The binder covered a largely helical surface of a Death-on-curing protein from Pseudomonadota, where a hydrophobic patch lay between acidic and basic side chains. The binder was a nanobody, and both chains are numbered sequentially here, without antibody numbering conventions.

Target sequence: MPRDYLTVADVLGMHIVLMQRYGGAGGVRDPGALEAALFRPQTGYYADIIAEAAALLESLAINHPFVDGNKRIAFAAADVFLRINGWCLKRPSMVIHKEMLQLFETGTFDIAHIEPWLREFAMTQE

Starting nanobody: QVQLQESGGGLVQAGGSLRLSCAASERLDGIFAMGWFRQGPGKEREFAAAIFWISGRTYYADSVKGRFTISRDNDKNTVYLQMNSLKPDDTAVYYCAAGKDPLGGYSTNAEDYDYWGQGTQVTVSS

Predicted complex (target, then binder):
Amino acid sequence: MPRDYLTVADVLGMHIVLMQRYGGAGGVRDPGALEAALFRPQTGYYADIIAEAAALLESLAINHPFVDGNKRIAFAAADVFLRINGWCLKRPSMVIHKEMLQLFETGTFDIAHIEPWLREFAMTQE
Amino acid sequence: QVQLQESGGGLVQAGGSLRLSCAASERLDGIFAMGWFRQGPGKEREFAAAIFWISGRTYYADSVKGRFTISRDNDKNTVYLQMNSLKPDDTAVYYCAAGKDPLGGYSTNAEDYDYWGQGTQVTVSS
Repeated sequence: MPRDYLTVADVLGMHIVLMQRYGGAGGVRDPGALEAALFRPQTGYYADIIAEAAALLESLAINHPFVDGNKRIAFAAADVFLRINGWCLKRPSMVIHKEMLQLFETGTFDIAHIEPWLREFAMTQE
Repeated sequence: QVQLQESGGGLVQAGGSLRLSCAASERLDGIFAMGWFRQGPGKEREFAAAIFWISGRTYYADSVKGRFTISRDNDKNTVYLQMNSLKPDDTAVYYCAAGKDPLGGYSTNAEDYDYWGQGTQVTVSS
């Protein structure tokens, strides 16, 4: 089956709900940065869906396309991307959040560290 | 608190069609996704279809793909399930569900959904 990639509309909808739930200013800071982040996984450069999810996660977090909540949307988007393509992340959300913050704190929030990290707990659904 | 009420269930002959509706309380603010689950006789509750509330993206279980269509009417706070080419194996109680948080998933797992309707019986005779 062809990969089902997230659209700008999908990610905007996620961001709206995340800001309502967790707080923060709404709005897109840089629409071009958002489009670039969503295109990155689609370039054909990445070997599999987990590498594509890592690229998506990195790009949304680093490109800062939104006024607020860029880390939160980056994870939510990668998680939803995996799920709509028949994968899931088998680890509690609180644990994932803590580990993601550690990647930022140690200066290792890049695809070279994100991809192996996601591989530790990504699995096919059933 | 969101309250969900399903309707449209009933008895139908194999090959027939039914349209289920799920009306939500007035506000769906903070809802990321809505979905339909079903529980057949002697079976566990299983995923059928979901829709991302804001973007309109849809997702289906393989067993219903091509036969069932989920849709929504934002103005009426209502989600629909059009069920075509019904088979006896589609006999089940159909439950509407809503999930608040993109971080919590929206997947085939019932545990990811926060609000549930009471269910509506669909019976497909041979």

The target's M14, V17, V80 and I84 formed much of the patch, with D4 and D10 to one side and R21 and R83 at other edges. All structures and effects on binding were computed, not measured. Each step made one or more replacements in the parent sequence, meaning the best design up to that point.

The first step combined F32->Y in CDR1 with N109->D in CDR3. With the parent sequence as the baseline, the pair lowered predicted affinity. The binder's F32 had packed against the target's M14 and V80, whereas N109 only grazed R83. The variant could not be placed reliably on the target. A hydroxyl in a hydrophobic contact may have been costly, but its effect could not be separated from that of the new charge.

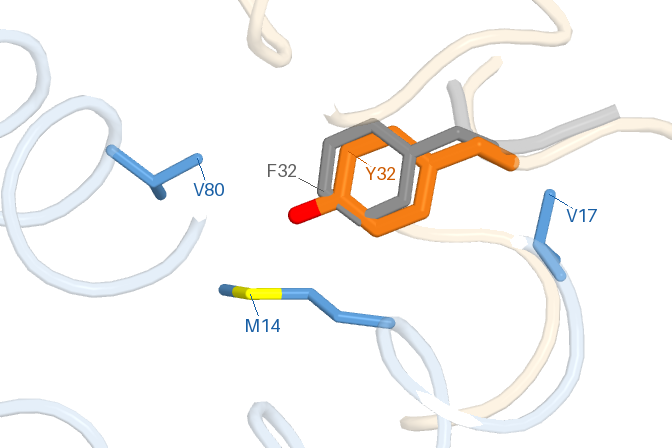
F32->Y beside target M14, V17 and V80, with the old side chain gray, the new one orange and target residues blue. Throughout, dashed lines are the polar contacts of just the one model drawn; the text follows the consensus of the predictions, so the two can differ.

Predicted affinity for the next variant, S55->H in CDR2, went down. The serine had rested on the target's A9 and D10 and formed a hydrogen bond to D10. With histidine, the binding arrangement became uncertain. The ring was probably too large for a site where a short hydroxyl side chain fitted closely.

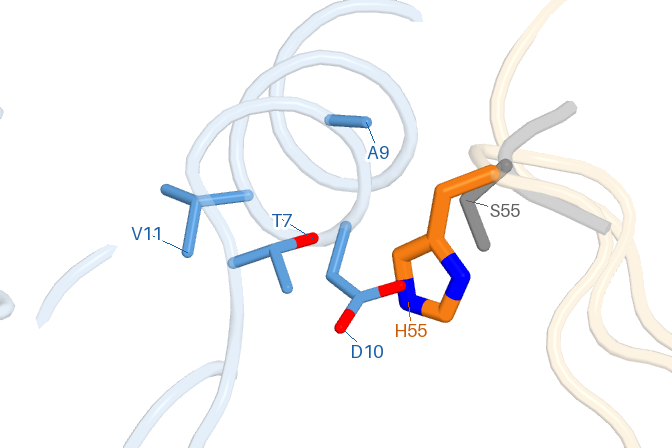
S55->H laid onto the parent's pose, near target T7, A9, D10 and V11.

With F32->L and G105->S adopted together, the target was expected to be held more weakly. Leucine kept the binder's position 32 hydrophobic but removed the flat ring that had met the target's M14 and V80. Serine added a side chain in CDR3 where glycine had skirted target D79 and R83. No dependable model of the complex emerged, and either replacement could have been responsible.

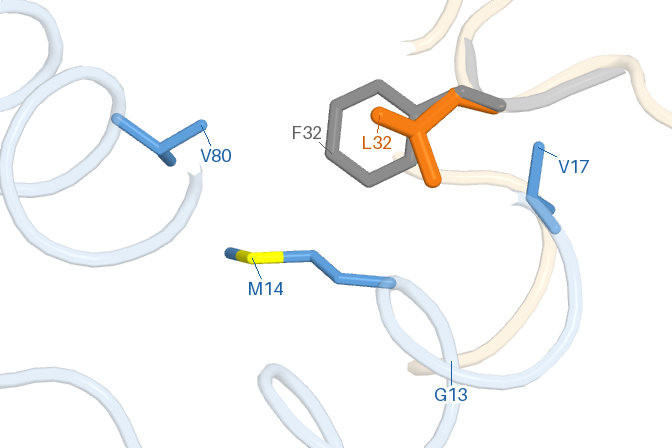
F32->L laid onto the parent's pose, near target G13, M14, V17 and V80.

The variant carrying G56->D in CDR2 and D112->E in CDR3 had lower computed affinity than the parent sequence. The binder's G56 had made no lasting contact, while D112 had formed a salt bridge with the target's R83. Glutamate preserves that charge but extends its reach, and aspartate restricts a backbone more than glycine does. The variant's position was too uncertain to show which mattered.

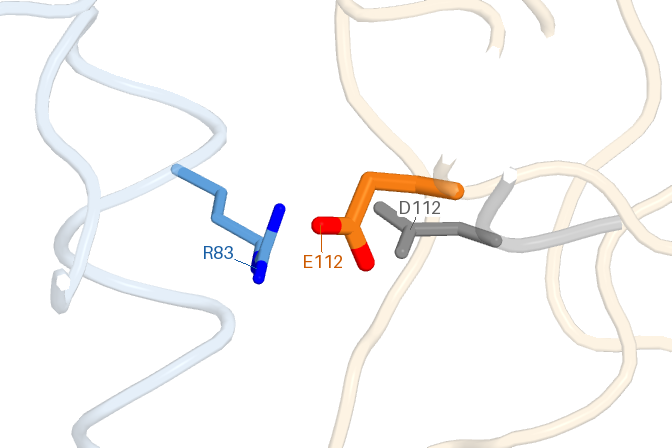
D112->E beside target R83.

For G105->I alone, the prediction was a probable loss in affinity. The glycine had made only glancing contact with the target's D79 and R83, yet the isoleucine variant had no well-defined placement. A branched hydrophobic group may have crowded these charged residues or disturbed a turn in CDR3. A residue can matter even when it contributes little contact.

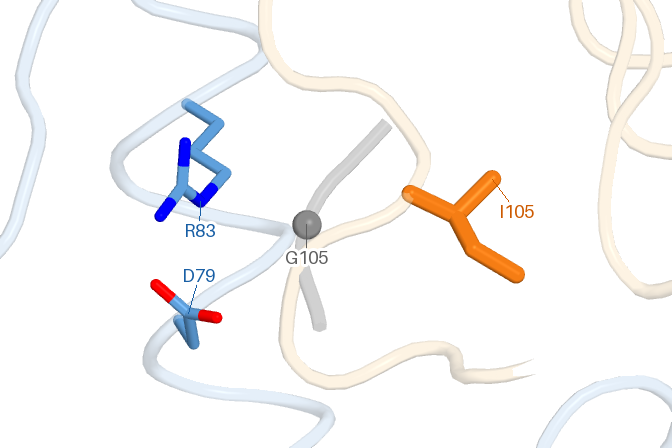
G105->I laid onto the parent's pose, near target D79 and R83.

The replacement Y59->W in CDR2 kept predicted affinity near the baseline. Tyrosine had packed on the target's I84, whereas tryptophan made no persistent contact. Since that loss cost little, the tyrosine's packing was probably peripheral. The parent sequence kept Y59.

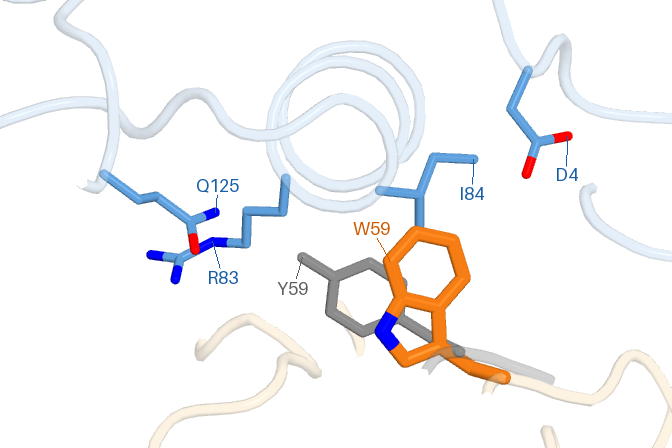
Y59->W near target D4, R83, I84 and Q125.

When F52->L and Y59->K were made together in CDR2, predicted affinity fell. Both removed aromatic rings from the hydrophobic patch, where the binder's F52 had met target V80 and Y59 had met I84. The resulting complex was poorly defined. The preceding step made position 52 the more tempting suspect, although a lysine charge at position 59 could also have done harm.

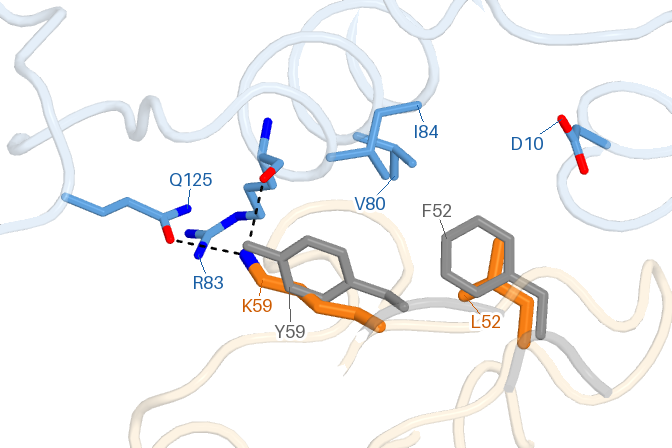
F52->L and Y59->K near target D10, V80, R83, I84 and Q125.

With F52->W, the target was predicted to be held far more tightly. Phenylalanine had packed only on the target's V80, but tryptophan reached L6, D10, M14, V80 and I84. The larger ring apparently filled space that phenylalanine had left open. Elsewhere, the binder's K100 no longer lay close to the like charge of target R21, and D101 lost its hydrogen bond and packing with Y22. This variant became the parent sequence.

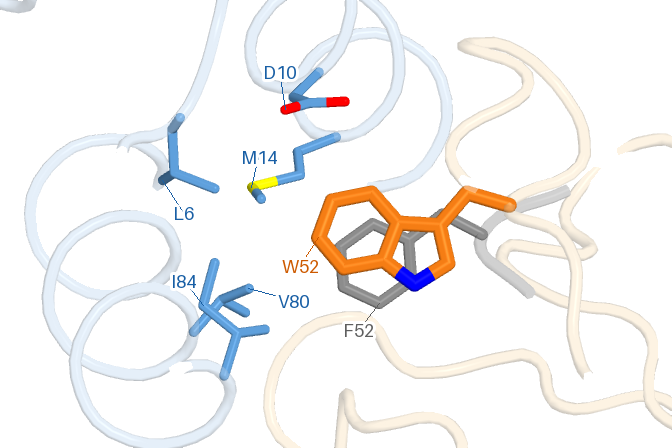
F52->W among target L6, D10, M14, V80 and I84.

The R57->L variant, altered in CDR2, had much lower computed affinity than its parent. Arginine had formed salt bridges with the target's D4 and D10, packed on D10 and donated a hydrogen bond to the backbone of Y5. Leucine can supply neither charge nor side-chain hydrogen bonds, and no convincing arrangement was found for it. These polar contacts probably anchored the loop.

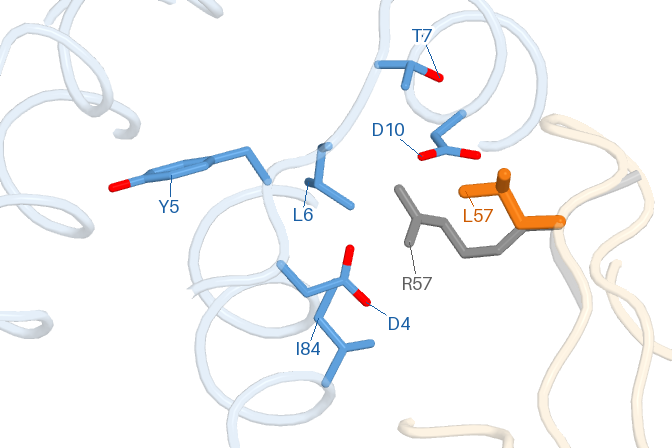
R57->L laid onto the parent's pose, near target D4, Y5, L6, T7, D10 and I84.

For S55->G with R57->V, the forecast was a large loss in affinity. Glycine gave up the serine's contacts with the target's A9 and D10, and valine packed on I84 instead of engaging D4, Y5 and D10. The binder shifted: W52 left target L6 and met R83, F32 traded M14 for V80, I54 met D10, and G30 lost a backbone hydrogen bond to Q20. The new packing apparently could not make up for the missing polar network.

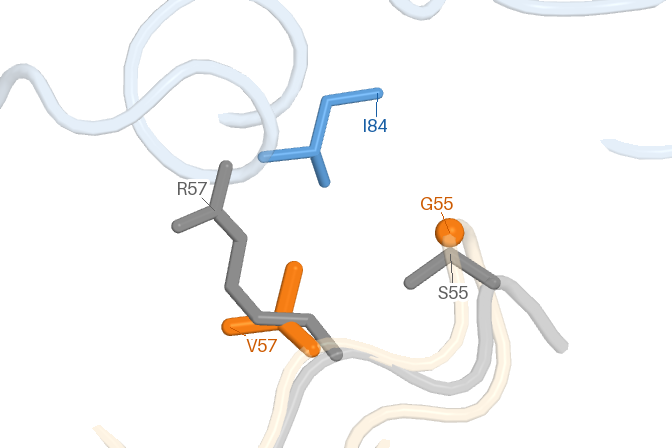
R57->V and S55->G, with the parent laid onto the new pose and target I84 drawn.

Measured against the same baseline in the calculations, R57->K with Y106->V sharply lowered predicted affinity. Lysine retained the positive charge but lacked the broad guanidinium group that had linked the target's D4, Y5 and D10. Valine removed a CDR3 ring that, in this parent, lay against target R83. The variant had no trustworthy placement, so the pair left open whether lysine alone would have sufficed.

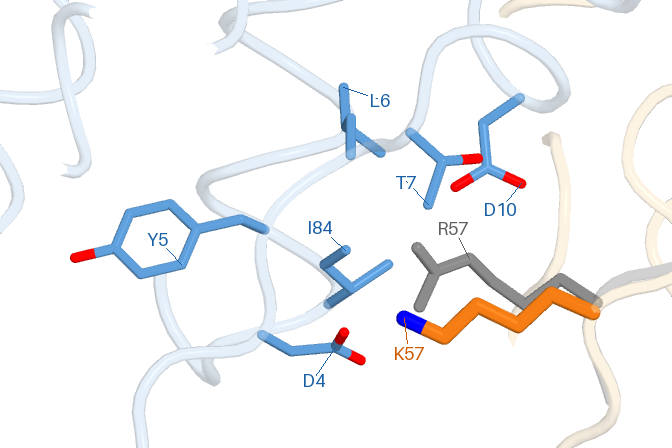
R57->K laid onto the parent's pose, near target D4, Y5, L6, T7, D10 and I84.

Predicted affinity for S55->H combined with D101->Y dropped steeply. Histidine again displaced the serine that bonded to the target's D10, while tyrosine removed a CDR3 salt bridge to R21. The complex could not be modelled with confidence. Histidine had already been unfavorable alone, so this step said little about position 101.

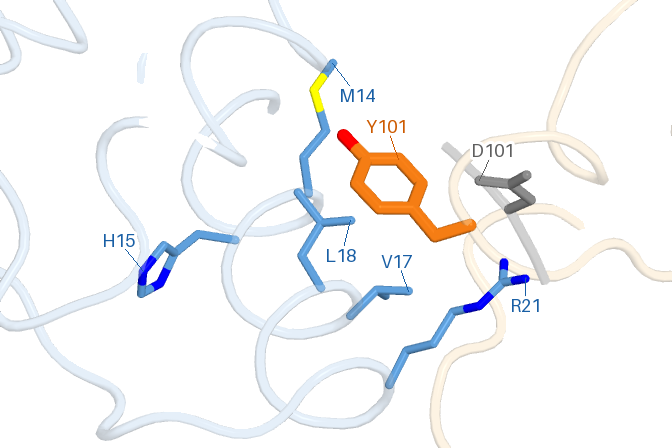
D101->Y laid onto the parent's pose, near target M14, H15, V17, L18 and R21.

With S55->T and Y106->Q adopted, the target was expected to be held much more weakly. Threonine kept a hydroxyl but added a methyl group at the close contact with target A9 and D10. Glutamine removed the ring lying against R83. Either crowding or lost packing was plausible, and the uncertain structure did not distinguish them.

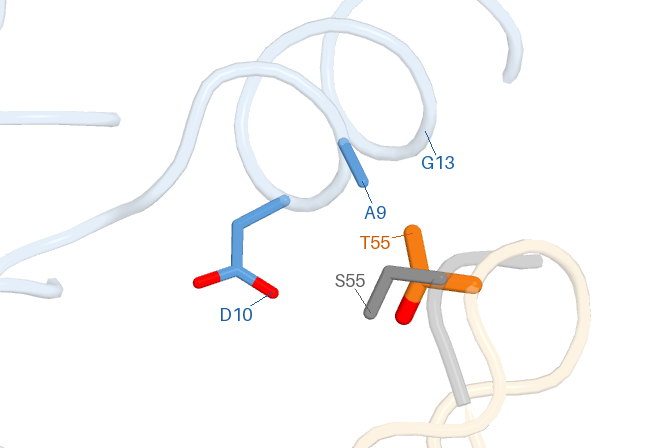
S55->T beside target A9, D10 and G13.

The variant with S55->R and G104->E showed far lower computed affinity. Charge alone might have recommended both, since the binder's S55 touched target D10 and G104 lay at the fringe of R83. Yet the variant settled into no reliable orientation. Arginine may have been too long for the serine's site, although the glutamate could also have contributed.

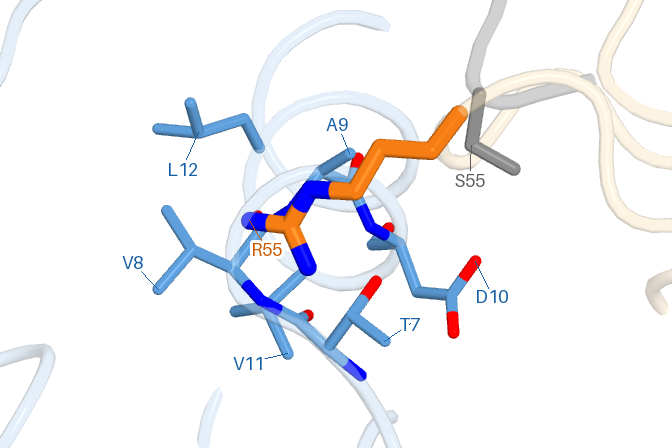
S55->R laid onto the parent's pose, near target T7, V8, A9, D10, V11 and L12.

The next step spanned the three CDRs with G30->Y, I54->T and K100->W, and the prediction was a probable gain in affinity. Tyrosine packed on the target's Q20, where glycine had made a backbone hydrogen bond. Threonine kept the contact with G13 but lost I16. Tryptophan lay against R21 and Y22, whereas lysine had only brushed V17. The binder's F32 also gained G13 and V17, while D101 lost its salt bridge to R21. Broader packing plausibly outweighed the losses, though no single replacement could be credited. All three entered the parent sequence.

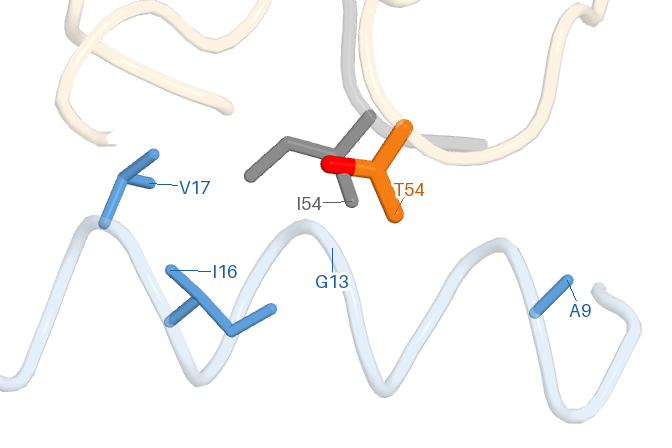
I54->T near target A9, G13, I16 and V17.

Relative to this parent, T54->F with W100->K left predicted affinity about level. Phenylalanine extended the binder's contact from target G13 to I16 and V17. Lysine gave up the packing on R21 and Y22, only grazing V17 and R21, but the salt bridge from binder D101 to R21 returned. Gains and losses may have cancelled, or neither position may have mattered greatly. The parent sequence retained T54 and W100.

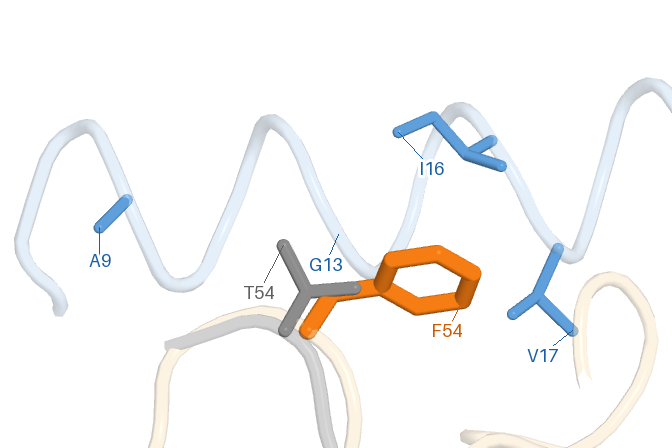
T54->F near target A9, G13, I16 and V17.

Predicted affinity for G99->L in CDR3 went down greatly. Neither glycine nor leucine made steady contact with the target, so the effect was presumably indirect. The binder's F32 lost target V17 and W100 lost Y22, although D101 gained packing on R21. Leucine may have reshaped the loop and displaced its neighbors.

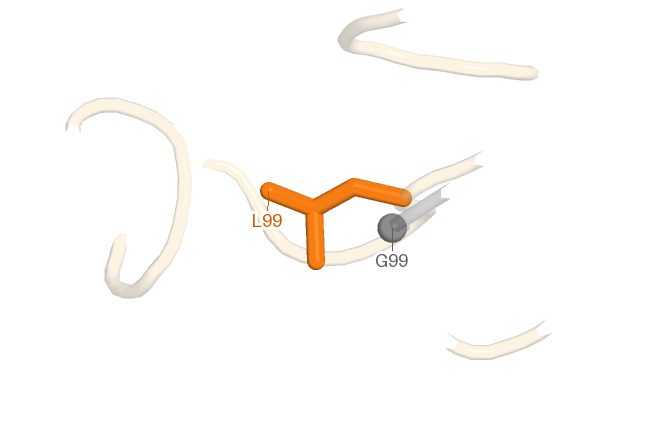
G99->L, with no target residue close enough to be drawn.

With L103->A and G104->R adopted in CDR3, the target was predicted to be held far more tightly. Leucine had packed on the target's A76 and D79, whereas alanine only skimmed D79, V80 and R83. Glycine had made no stable contact, and arginine now lay near the like charge of R83. The binder's P102 also lost its packing on L18. These contacts did not explain the gain. Both replacements were carried forward.

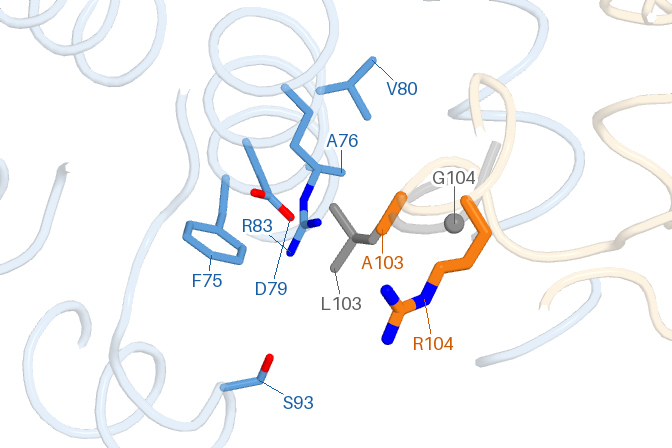
L103->A and G104->R near target F75, A76, D79, V80, R83 and S93.

That variant was the best design overall, with a confidently modelled interface and predicted binding far stronger than at the start. It carried G30->Y, F52->W, I54->T, K100->W, L103->A and G104->R.

Final nanobody: QVQLQESGGGLVQAGGSLRLSCAASERLDYIFAMGWFRQGPGKEREFAAAIWWTSGRTYYADSVKGRFTISRDNDKNTVYLQMNSLKPDDTAVYYCAAGWDPARGYSTNAEDYDYWGQGTQVTVSS

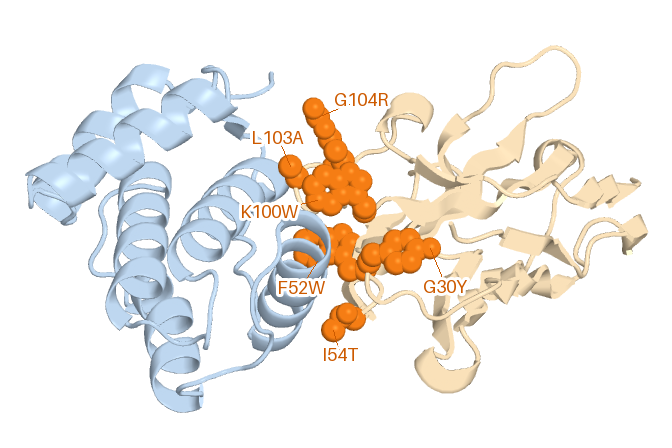
The final complex, with the target pale blue, the binder pale orange and side chains that differ from the start as orange spheres.

For this target, the predictions favored a large aromatic group on the hydrophobic patch, with polar anchors beside it. The binder's W52, spanning target L6, D10, M14, V80 and I84, gave the only gain traced to a single replacement. Binder F32 and P102 covered M14 and V17, and Y106 ended up on I84. At the acidic edge, the models favored arginine at binder position 57 for target D4, D10 and the Y5 backbone, and a small serine at position 55 for D10.

Around this core, the favored design placed binder Y30 on target Q20, T54 on G13, and W100 on R21 and Y22, although positions 54 and 100 tolerated a joint exchange. A103 and R104 were supported only as a pair. The predictions argued against a bulky residue at binder position 55, loss of the charge at 57, and large hydrophobic side chains in place of G99 or G105. Less directly, they favored keeping F32 and Y106, since every variant that replaced either ring, always alongside another change, was predicted to bind more weakly.